The target is shikimate kinase from an unclassified Lactobacillus.

Target sequence: MNQNPIVLIGFMGVGKTSVGAFLAKKTKVNFCDTDKMITKTEGATPGEIFNKKGEPYFRRIESQILEQALKNNGVISTGGGIVEVKRNIHLLKKSKATIVYLYGDLPHIMHRLLRNTKRPIVERSTTRQLHDLWERRNQMYRAIADIVVDSTDKRNNVIAAEVNLGVALKNRKELTKKDIEDSSKILALEIEIERLNHKKQDIENQLSTQRFINVIKRGSKQHRR

Starting binder sequence: MSKEELVEEIFRAIREGDTERVLELLDEFVRRYPRDREVFRVIYVKVMRLITDLKRRGEYEKSRRFFDRALPYLDKMLAVLMPADYYNYVMNVG

This is the structural model for those sequences.
């Protein structure tokens, strides 16, 4: 069966590119990152374009690149601000892509964002504004997403398994009347959903077993002492 | 109290959810070590985690009051941690 494109949305720093690249590799589909496409097309990073040519120009280029990216049959990682423009929301909703919100809570995102800063410049009341941006964007992502996946404290293989299961469940929910009458198509989808549930459960069991093994090893050392 | 001891007391107060003690210790730490980027990065994230965890436990008013009172310290730490051009990039582009 041909698979619709998967579009990853979410706040800057949540790991969309890392998860997207991993997911594309595991499912043997193409991967593209709209920010990298912008940089390639414009010869400058999104931040440089925003600073030099202003927000209206950047948002127009972002929309053009998003429309181009949506022609691909694979995994598409997007910029965190993609939801700020109504045209982008329209493009996403008209596409056949499954929209996956990679959720991360603000402390998780800040942990990732703060690793790479070099030189301080003093700002006033910026934590409140950052929190409010995250809250507003969280609502915007949820409003357009087909699937929400919490990436907080999860490895890429767990996140990818959850994405694949969510996509299969969405595809089942969207079956047409004609699709329902095609028994082989229904059977194939139910088999895939069962397989994905089993795979997710196996990953969770492996993580729980490893934690149990670590507790036993620690207990043995304490007992000997 | 040494720097290391102060940091350990901050981490303990955060783990215990003792928001009043966290505020007292943050005031002392930021005053004594106003540009310690490495420690600020850890403390900033742990304080934000406590705020979030209080909300998740249903302690909404405690979380809100702690956040409001922690803001002067969080913003002082963030000013050291995140340059204005990077902050503006996050706010506008990202």
């Amino acid at each position: 069966m041909n698979q619709n494109p998967i579009v990853l949305i979410g706040f800057m720093g949540v790991g969309k590119t890392s998860v997207g690249a991993f997911l594309a590799k595991k499912t043997k589909v193409n991967f593209c990152d709209t920010d990298k496409m912008i940089t390639k097309t414009e010869g400058a990073t999104p931040g440089e374009i925003f600073n030099k040519k202003g927000e209206p120009y950047f948002r127009r280029i972002e929309s053009q690149i998003l429309e181009q990216a949506l022609k691909n049959n694979g995994v598409i990682s997007t910029g965190g601000g993609i939801v700020e423009v109504k045209r982008n929301i329209h493009l996403l909703k008209k596409s056949k892509a499954t929209i996956v919100y990679l959720y991360g809570d603000l402390p998780h995102i800040m942990h990732r964002l703060l690793r790479n800063t070099k030189r301080p410049i003093v700002e006033r009341s910026t934590t409140r504004q950052l929190h409010d941006l995250w809250e507003r964007r969280n609502q915007m992502y949820r409003a357009i997403a087909d699937i929400v996946v919490d990436s907080t404290d999860k490895r890429n293989n767990v996140i990818a398994a959850e994405v694949n299961l969510g996509v299969a469940l969405k595809n089942r929910k969207e079956l047409t009347k004609k699709d329902i009458e095609d028994s082989s198509k229904i059977l194939a989808l139910e088999i895939e959903i069962e397989r994905l549930n089993h795979k997710k459960q196996d990953i969770e069991n492996q993580l729980s077993t490893q934690r149990f093994i670590n507790v036993i090893k620690r207990g043995s050392k304490q007992h000997r002492r | 109290m040494s720097k290391e001891e102060l940091v350990e007391e901050i981490f303990r107060a955060i783990r215990e959810g003792d928001t009043e003690r966290v505020l007292e210790l943050l005031d002392e730490f930021v005053r004594r070590y106003p540009r310690d980027r490495e420690v600020f990065r850890v403390i900033y994230v742990k304080v934000m985690r406590l705020i979030t965890d209080l909300k998740r436990r249903g302690e909404y008013e405690k979380s809100r009051r702690f956040f409001d009172r922690a803001l002067p310290y969080l913003d002082k730490m963030l000013a050291v941690l995140m340059p204005a051009d990077y902050y503006n990039y996050v706010m506008n582009v990202g």

All structures and binding effects described here are computed predictions, not measurements.

The first mutant changes R to W at position 41, in helix 3 of the binder, where the arginine rests against target L114. One would expect this mutant to bind about as tightly as the starting design. The tryptophan keeps the L114 contact and adds target H111 and R115, while binder Y87 loses a hydrogen bond to the backbone of target T126. The gains and losses may offset each other, and the starting design remains the current lead.

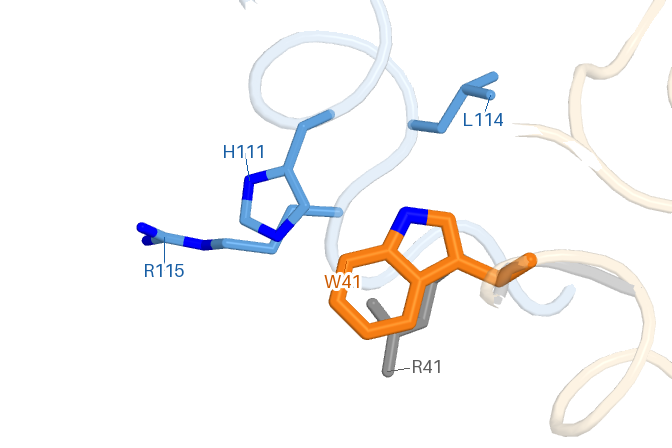
R to W at position 41 beside target H111, L114 and R115, with the old binder laid onto the new pose, the old side chain in gray, the new one in orange and target residues in blue. Each close-up shows one of several predicted models, with close polar atoms joined by dashes; the description keeps to bonds found in a majority of the models.

The next mutant has two edits in helix 4, D to E at position 68 and V to F at position 80. Binder D68 forms a salt bridge with target R128, and binder V80 touches target P120. Applied to the current lead, the pair is predicted to favor binding. E68 keeps the salt bridge, F80 finds no stable partner on the target, and binder T52 gains contact with target D105. The longer glutamate may reach the arginine more comfortably, but neither edit is tested alone. Both are carried forward in the new lead.

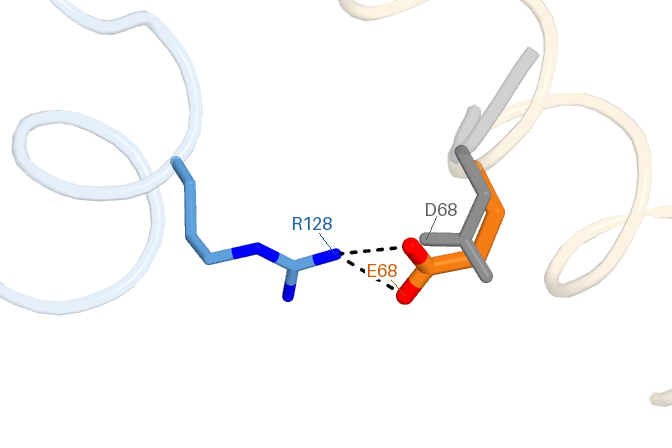
D to E at position 68, shown with target R128.

Binder L74, also in helix 4, lies against target T127. With L to A at position 74, the binder is computed to bind about as strongly as the current lead. Alanine still touches T127, which suggests that the full bulk of leucine is not needed here. The edit is not kept.

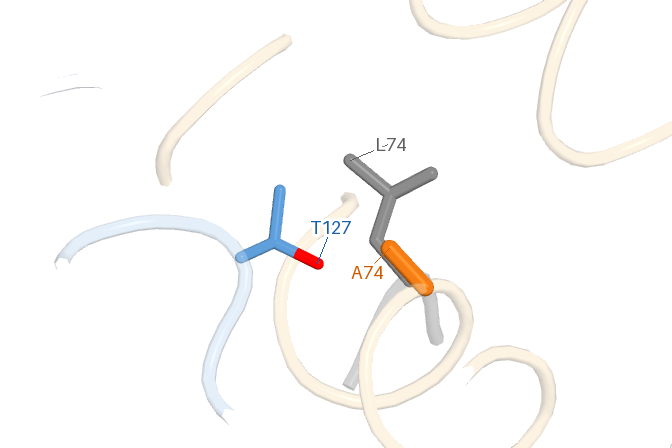
L to A at position 74, shown with target T127.

Another mutant replaces the same leucine beside target T127, this time with L to H at position 74. If the binder undergoes this edit, its complex with the target is expected to form less readily than that of the current lead. Histidine touches T127, but binder M48 and F67 both lose contact with that residue, and M48 now meets target M110 and H131. A rigid, polar ring probably unsettles the surrounding nonpolar side chains in a way that a small alanine does not. L74 stays.

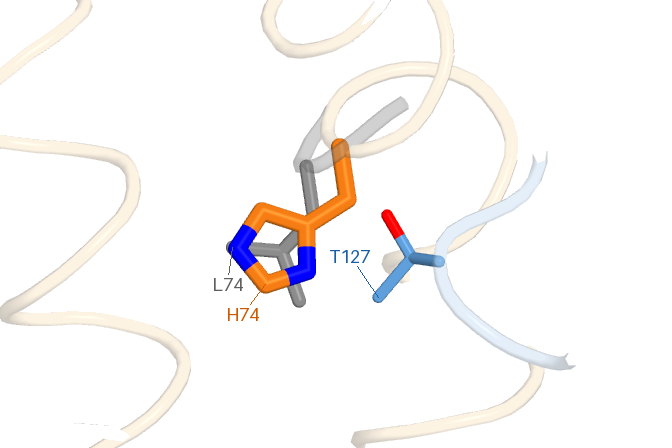
L to H at position 74, shown with target T127.

In helix 5, binder A84 only grazes target I121 and V122. Once A to F at position 84 is in the sequence, predicted affinity is essentially unchanged from the current lead. The phenylalanine leans on target R124, and new contacts appear elsewhere, including binder M82 with target L113. R124 lies in a loop, which may offer the ring too little burial to matter. The edit is set aside.

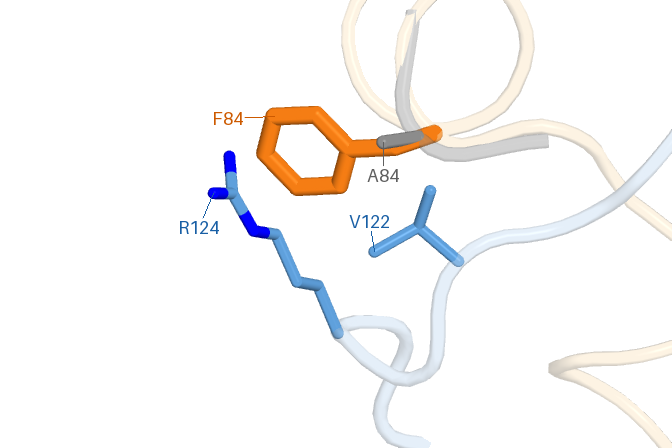
A to F at position 84, shown with target V122 and R124.

The following mutant combines R to Y at position 41 with D to S at position 75. Binder R41 touches target L114, while D75, in binder helix 4, touches target T126 and hydrogen-bonds to the backbone and side chain of T127. For this mutant, modelled binding deteriorates sharply relative to the current lead. Y41 hydrogen-bonds to target H111 and touches L114 and R115, whereas S75 bonds to target S125 and gives up the T127 bonds. A carboxylate is a good partner for backbone amides and hydroxyl groups, so its loss is a plausible cause, although the tyrosine may also contribute. Neither edit is kept.

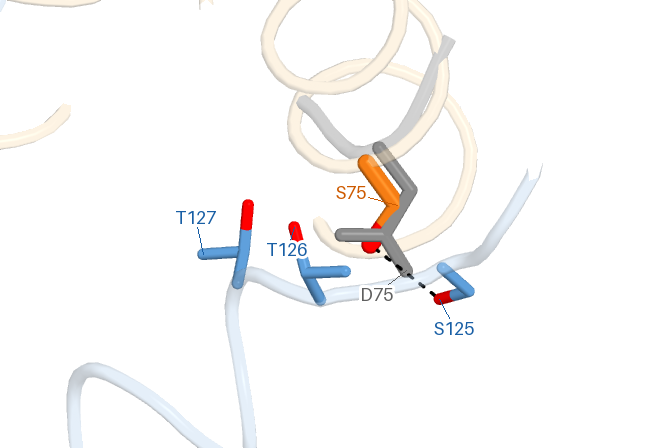
D to S at position 75, shown with target S125, T126 and T127.

The edit V to I at position 90 falls in helix 5, where the valine sits against target M12 and L113. One would expect this mutant to bind the target more tightly than the current lead does. Isoleucine retains those neighbors and also reaches target F11, so its extra carbon probably fills this hydrophobic patch more completely. The mutant becomes the current lead.

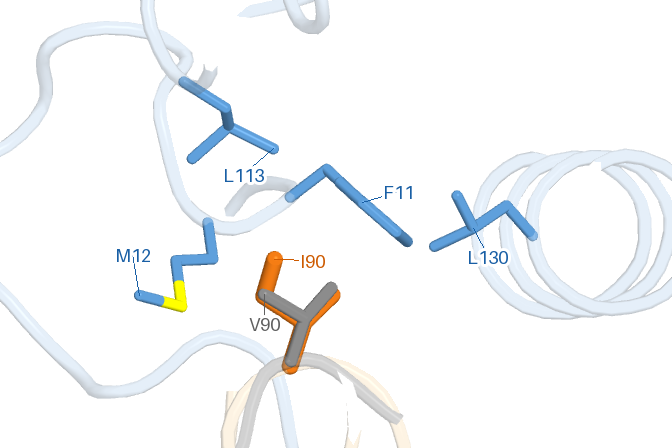
V to I at position 90, shown with target F11, M12, L113 and L130.

Binder R49, in helix 3, forms a salt bridge with target D105 and lies against P107. Applied to the current lead, R to Y at position 49 is predicted to disfavor binding. Tyrosine preserves the proline contact but has no positive charge to pair with the aspartate, which likely accounts for the decline. R49 is retained.

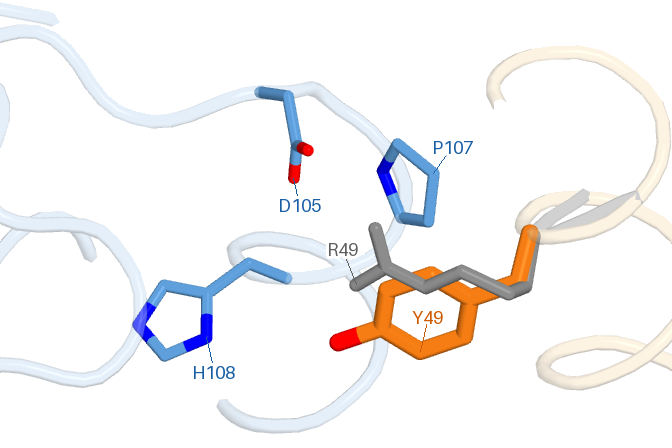
R to Y at position 49 beside target D105, P107 and H108, with the old binder laid onto the new pose.

The next mutant pairs D to F at position 75 with A to L at position 84. In the current lead, binder D75 touches target T126 and hydrogen-bonds to T127, and binder A84 touches target E123. This binder is computed to bind far more weakly than the current lead. It cannot be placed reliably on the target, so its new contacts are unknown. A phenylalanine side chain cannot make the aspartate's hydrogen bonds, and position 84 tolerates a large residue in an earlier mutant. Suspicion therefore falls on position 75, though the edits are not separated, and both are discarded.

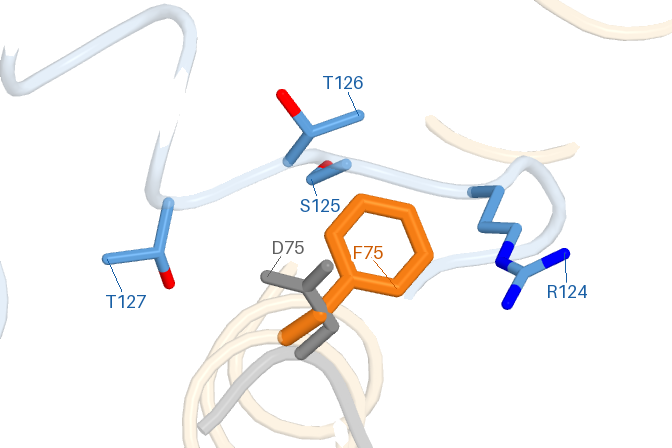
D to F at position 75 beside target R124, S125, T126 and T127, with the mutant laid onto the earlier design's pose.

Binder Y44, in helix 3, lies across target M110, L114 and T127 and hydrogen-bonds to the threonine. If the binder undergoes Y to V at position 44, the complex is expected to form less readily than with the current lead. Valine only brushes M110 and L114, the hydrogen bond disappears, and binder M48 loses touch with target T127. The site appears to need both the reach of the ring and its polar tip, so Y44 stays.

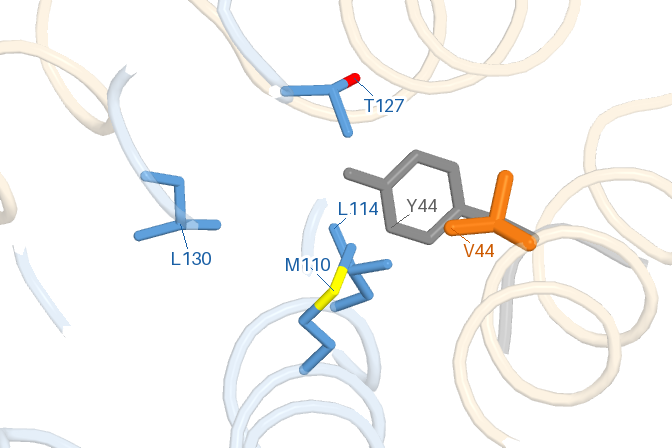
Y to V at position 44, shown with target M110, L114, T127 and L130.

The neighboring binder residue, V45, contacts target H111. Once V to I at position 45 is in the sequence, computed affinity is about the same as for the current lead. Isoleucine keeps H111 and extends to target M110. There seems to be room for the added carbon but little to gain from it, and the edit is not adopted.

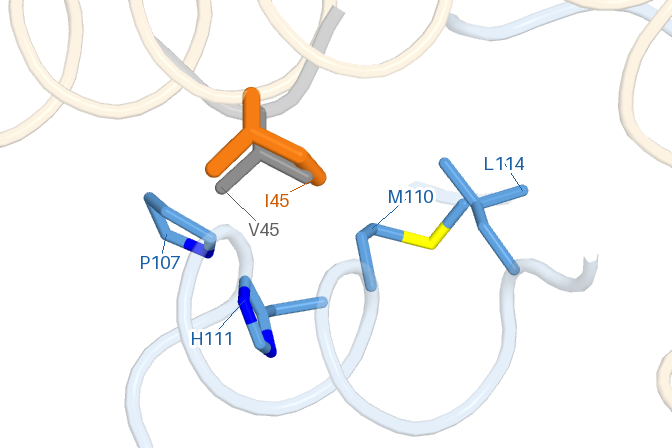
V to I at position 45, shown with target P107, M110, H111 and L114.

The edit Y to M at position 87 replaces a helix 5 tyrosine that touches target S125 and L130 and hydrogen-bonds to Q129 and the backbone of T126. For this mutant, predicted binding deteriorates relative to the current lead. Methionine touches T126 and L130 but makes neither hydrogen bond. A new salt bridge between binder D85 and target R119 apparently does not compensate, and the edit is dropped.

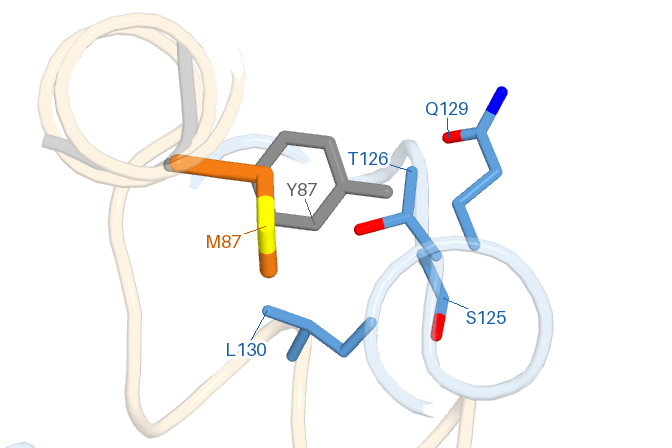
Y to M at position 87, shown with target S125, T126, Q129 and L130.

The same tyrosine, with its bonds to target T126 and Q129, is next edited by Y to N at position 87. One would expect this mutant to bind more weakly than the current lead. Asparagine hydrogen-bonds to target S125 and touches V122 and R124, but it does not reach Q129 or L130. The binder also shifts on the target, and its R37 and L81 lose their hydrogen bonds to target T117. Together with the methionine result, this suggests that neither nonpolar bulk nor polarity alone replaces tyrosine, which offers both. Y87 is retained.

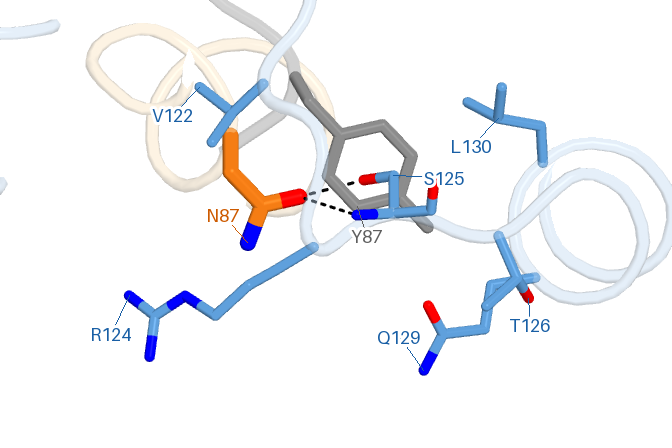
Y to N at position 87, shown with target V122, R124, S125, T126, Q129 and L130.

Binder L81, at the end of helix 4, touches target L114 and hydrogen-bonds through its backbone to target T117. Applied to the current lead, L to V at position 81 is predicted to favor binding strongly. Valine keeps the L114 contact, and its backbone now pairs with that of target R115. Elsewhere, binder V45 reaches target M110 and binder D75 gains a hydrogen bond to the backbone of target S125, while some contacts lapse, such as binder A84 with target E123. The shorter side chain may let the target loop settle closer to the binder's main chain. This mutant becomes the current lead.

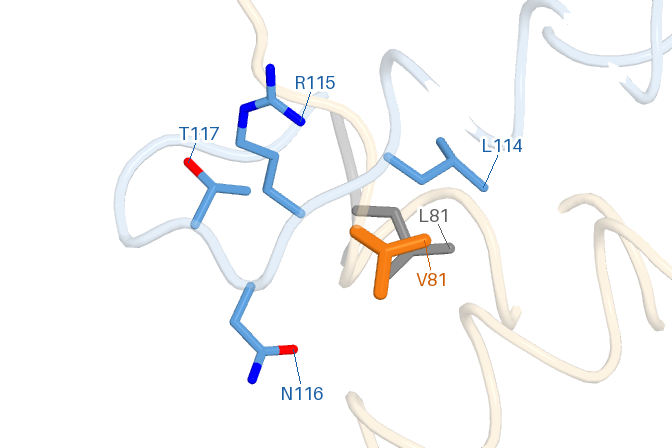
L to V at position 81, shown with target L114, R115, N116 and T117.

Two helix 3 edits come together next, V to F at position 45 and K to Y at position 55. Binder V45 touches target M110 and H111, and binder K55 hydrogen-bonds to target H131 and forms a salt bridge with E135. This binder is modelled as binding more weakly than the current lead. F45 touches target P107 and H111, Y55 has no lasting contact with the target, and binder Y44 loses its close fit against target T127. The lost charge pair, crowding by the phenylalanine, or both could be responsible. Neither edit is carried forward.

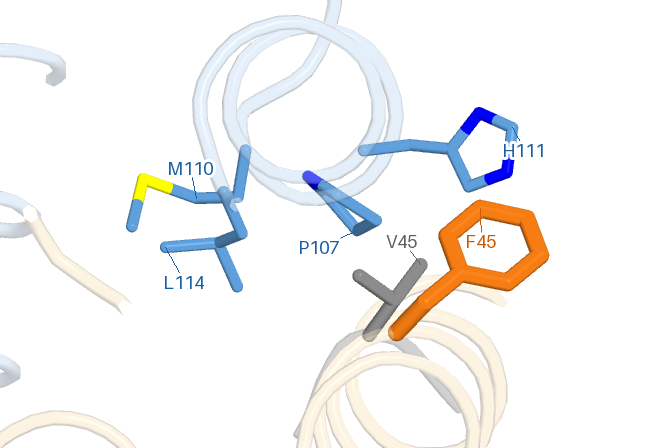
V to F at position 45, shown with target P107, M110, H111 and L114.

Another mutant combines P to V at position 83, in the loop before helix 5, with Y to D at position 86, within that helix. Binder P83 touches target R115 and T117, and binder Y86 touches target M12, L113 and R115 and hydrogen-bonds to the arginine. With these edits, the complex is expected to form about as readily as with the current lead. V83 keeps only the R115 contact, and D86 trades the tyrosine's contacts for a salt bridge with R115. The charge pair may balance the lost nonpolar contact, though the separate effects are unknown. The edits are not kept.

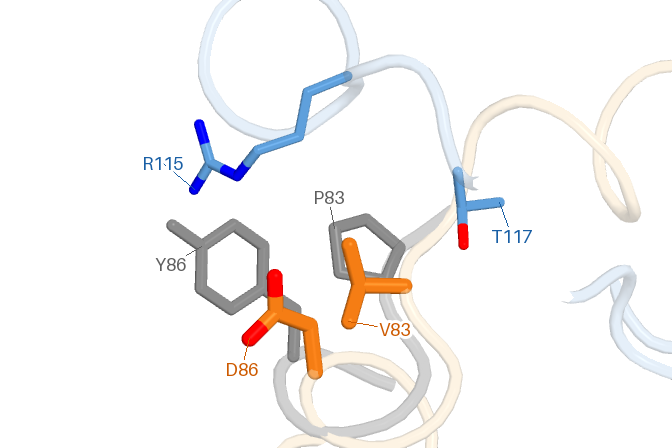
P to V at position 83 and Y to D at position 86 beside target R115 and T117, with the old binder laid onto the new pose.

The best design overall carries D to E at position 68, V to F at position 80, L to V at position 81 and V to I at position 90. It is predicted to bind far better than the starting design, and its interface is modelled with confidence.

Final binder sequence: MSKEELVEEIFRAIREGDTERVLELLDEFVRRYPRDREVFRVIYVKVMRLITDLKRRGEYEKSRRFFERALPYLDKMLAFVMPADYYNYIMNVG

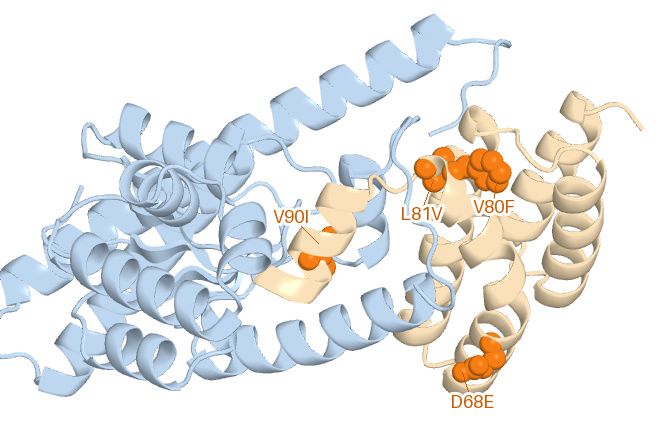
The whole final complex, with the target in pale blue, the binder in pale orange and the side chains that differ from the start as orange spheres.

Against this target, the predictions favor a binder that combines hydrogen bonds around target S125 to Q129 with closely fitted nonpolar contacts. Tyrosines suit binder positions 44 and 87, where each covers hydrophobic surface and bonds to a polar group. Aspartate is favored at binder position 75, facing target S125 to T127, since both mutants that remove it fare far worse, although each carries a second edit. Side-chain size is best tuned site by site, with the smaller valine at binder position 81 beside target L114 and the larger isoleucine at position 90 against target F11 and M12.

The predictions also favor complementary charges, most clearly binder R49 opposite target D105. An acidic residue at position 68 opposite target R128 and lysine at position 55 opposite target E135 fit the same pattern, on the weaker evidence of paired edits. Extra bulk alone at binder positions 41, 45 and 84 brings no predicted gain, even where it adds contacts. The edits to avoid are those that remove the charge at position 49, replace the tyrosines at 44 or 87 with smaller side chains, or put a polar ring at position 74, where leucine and alanine serve about equally well.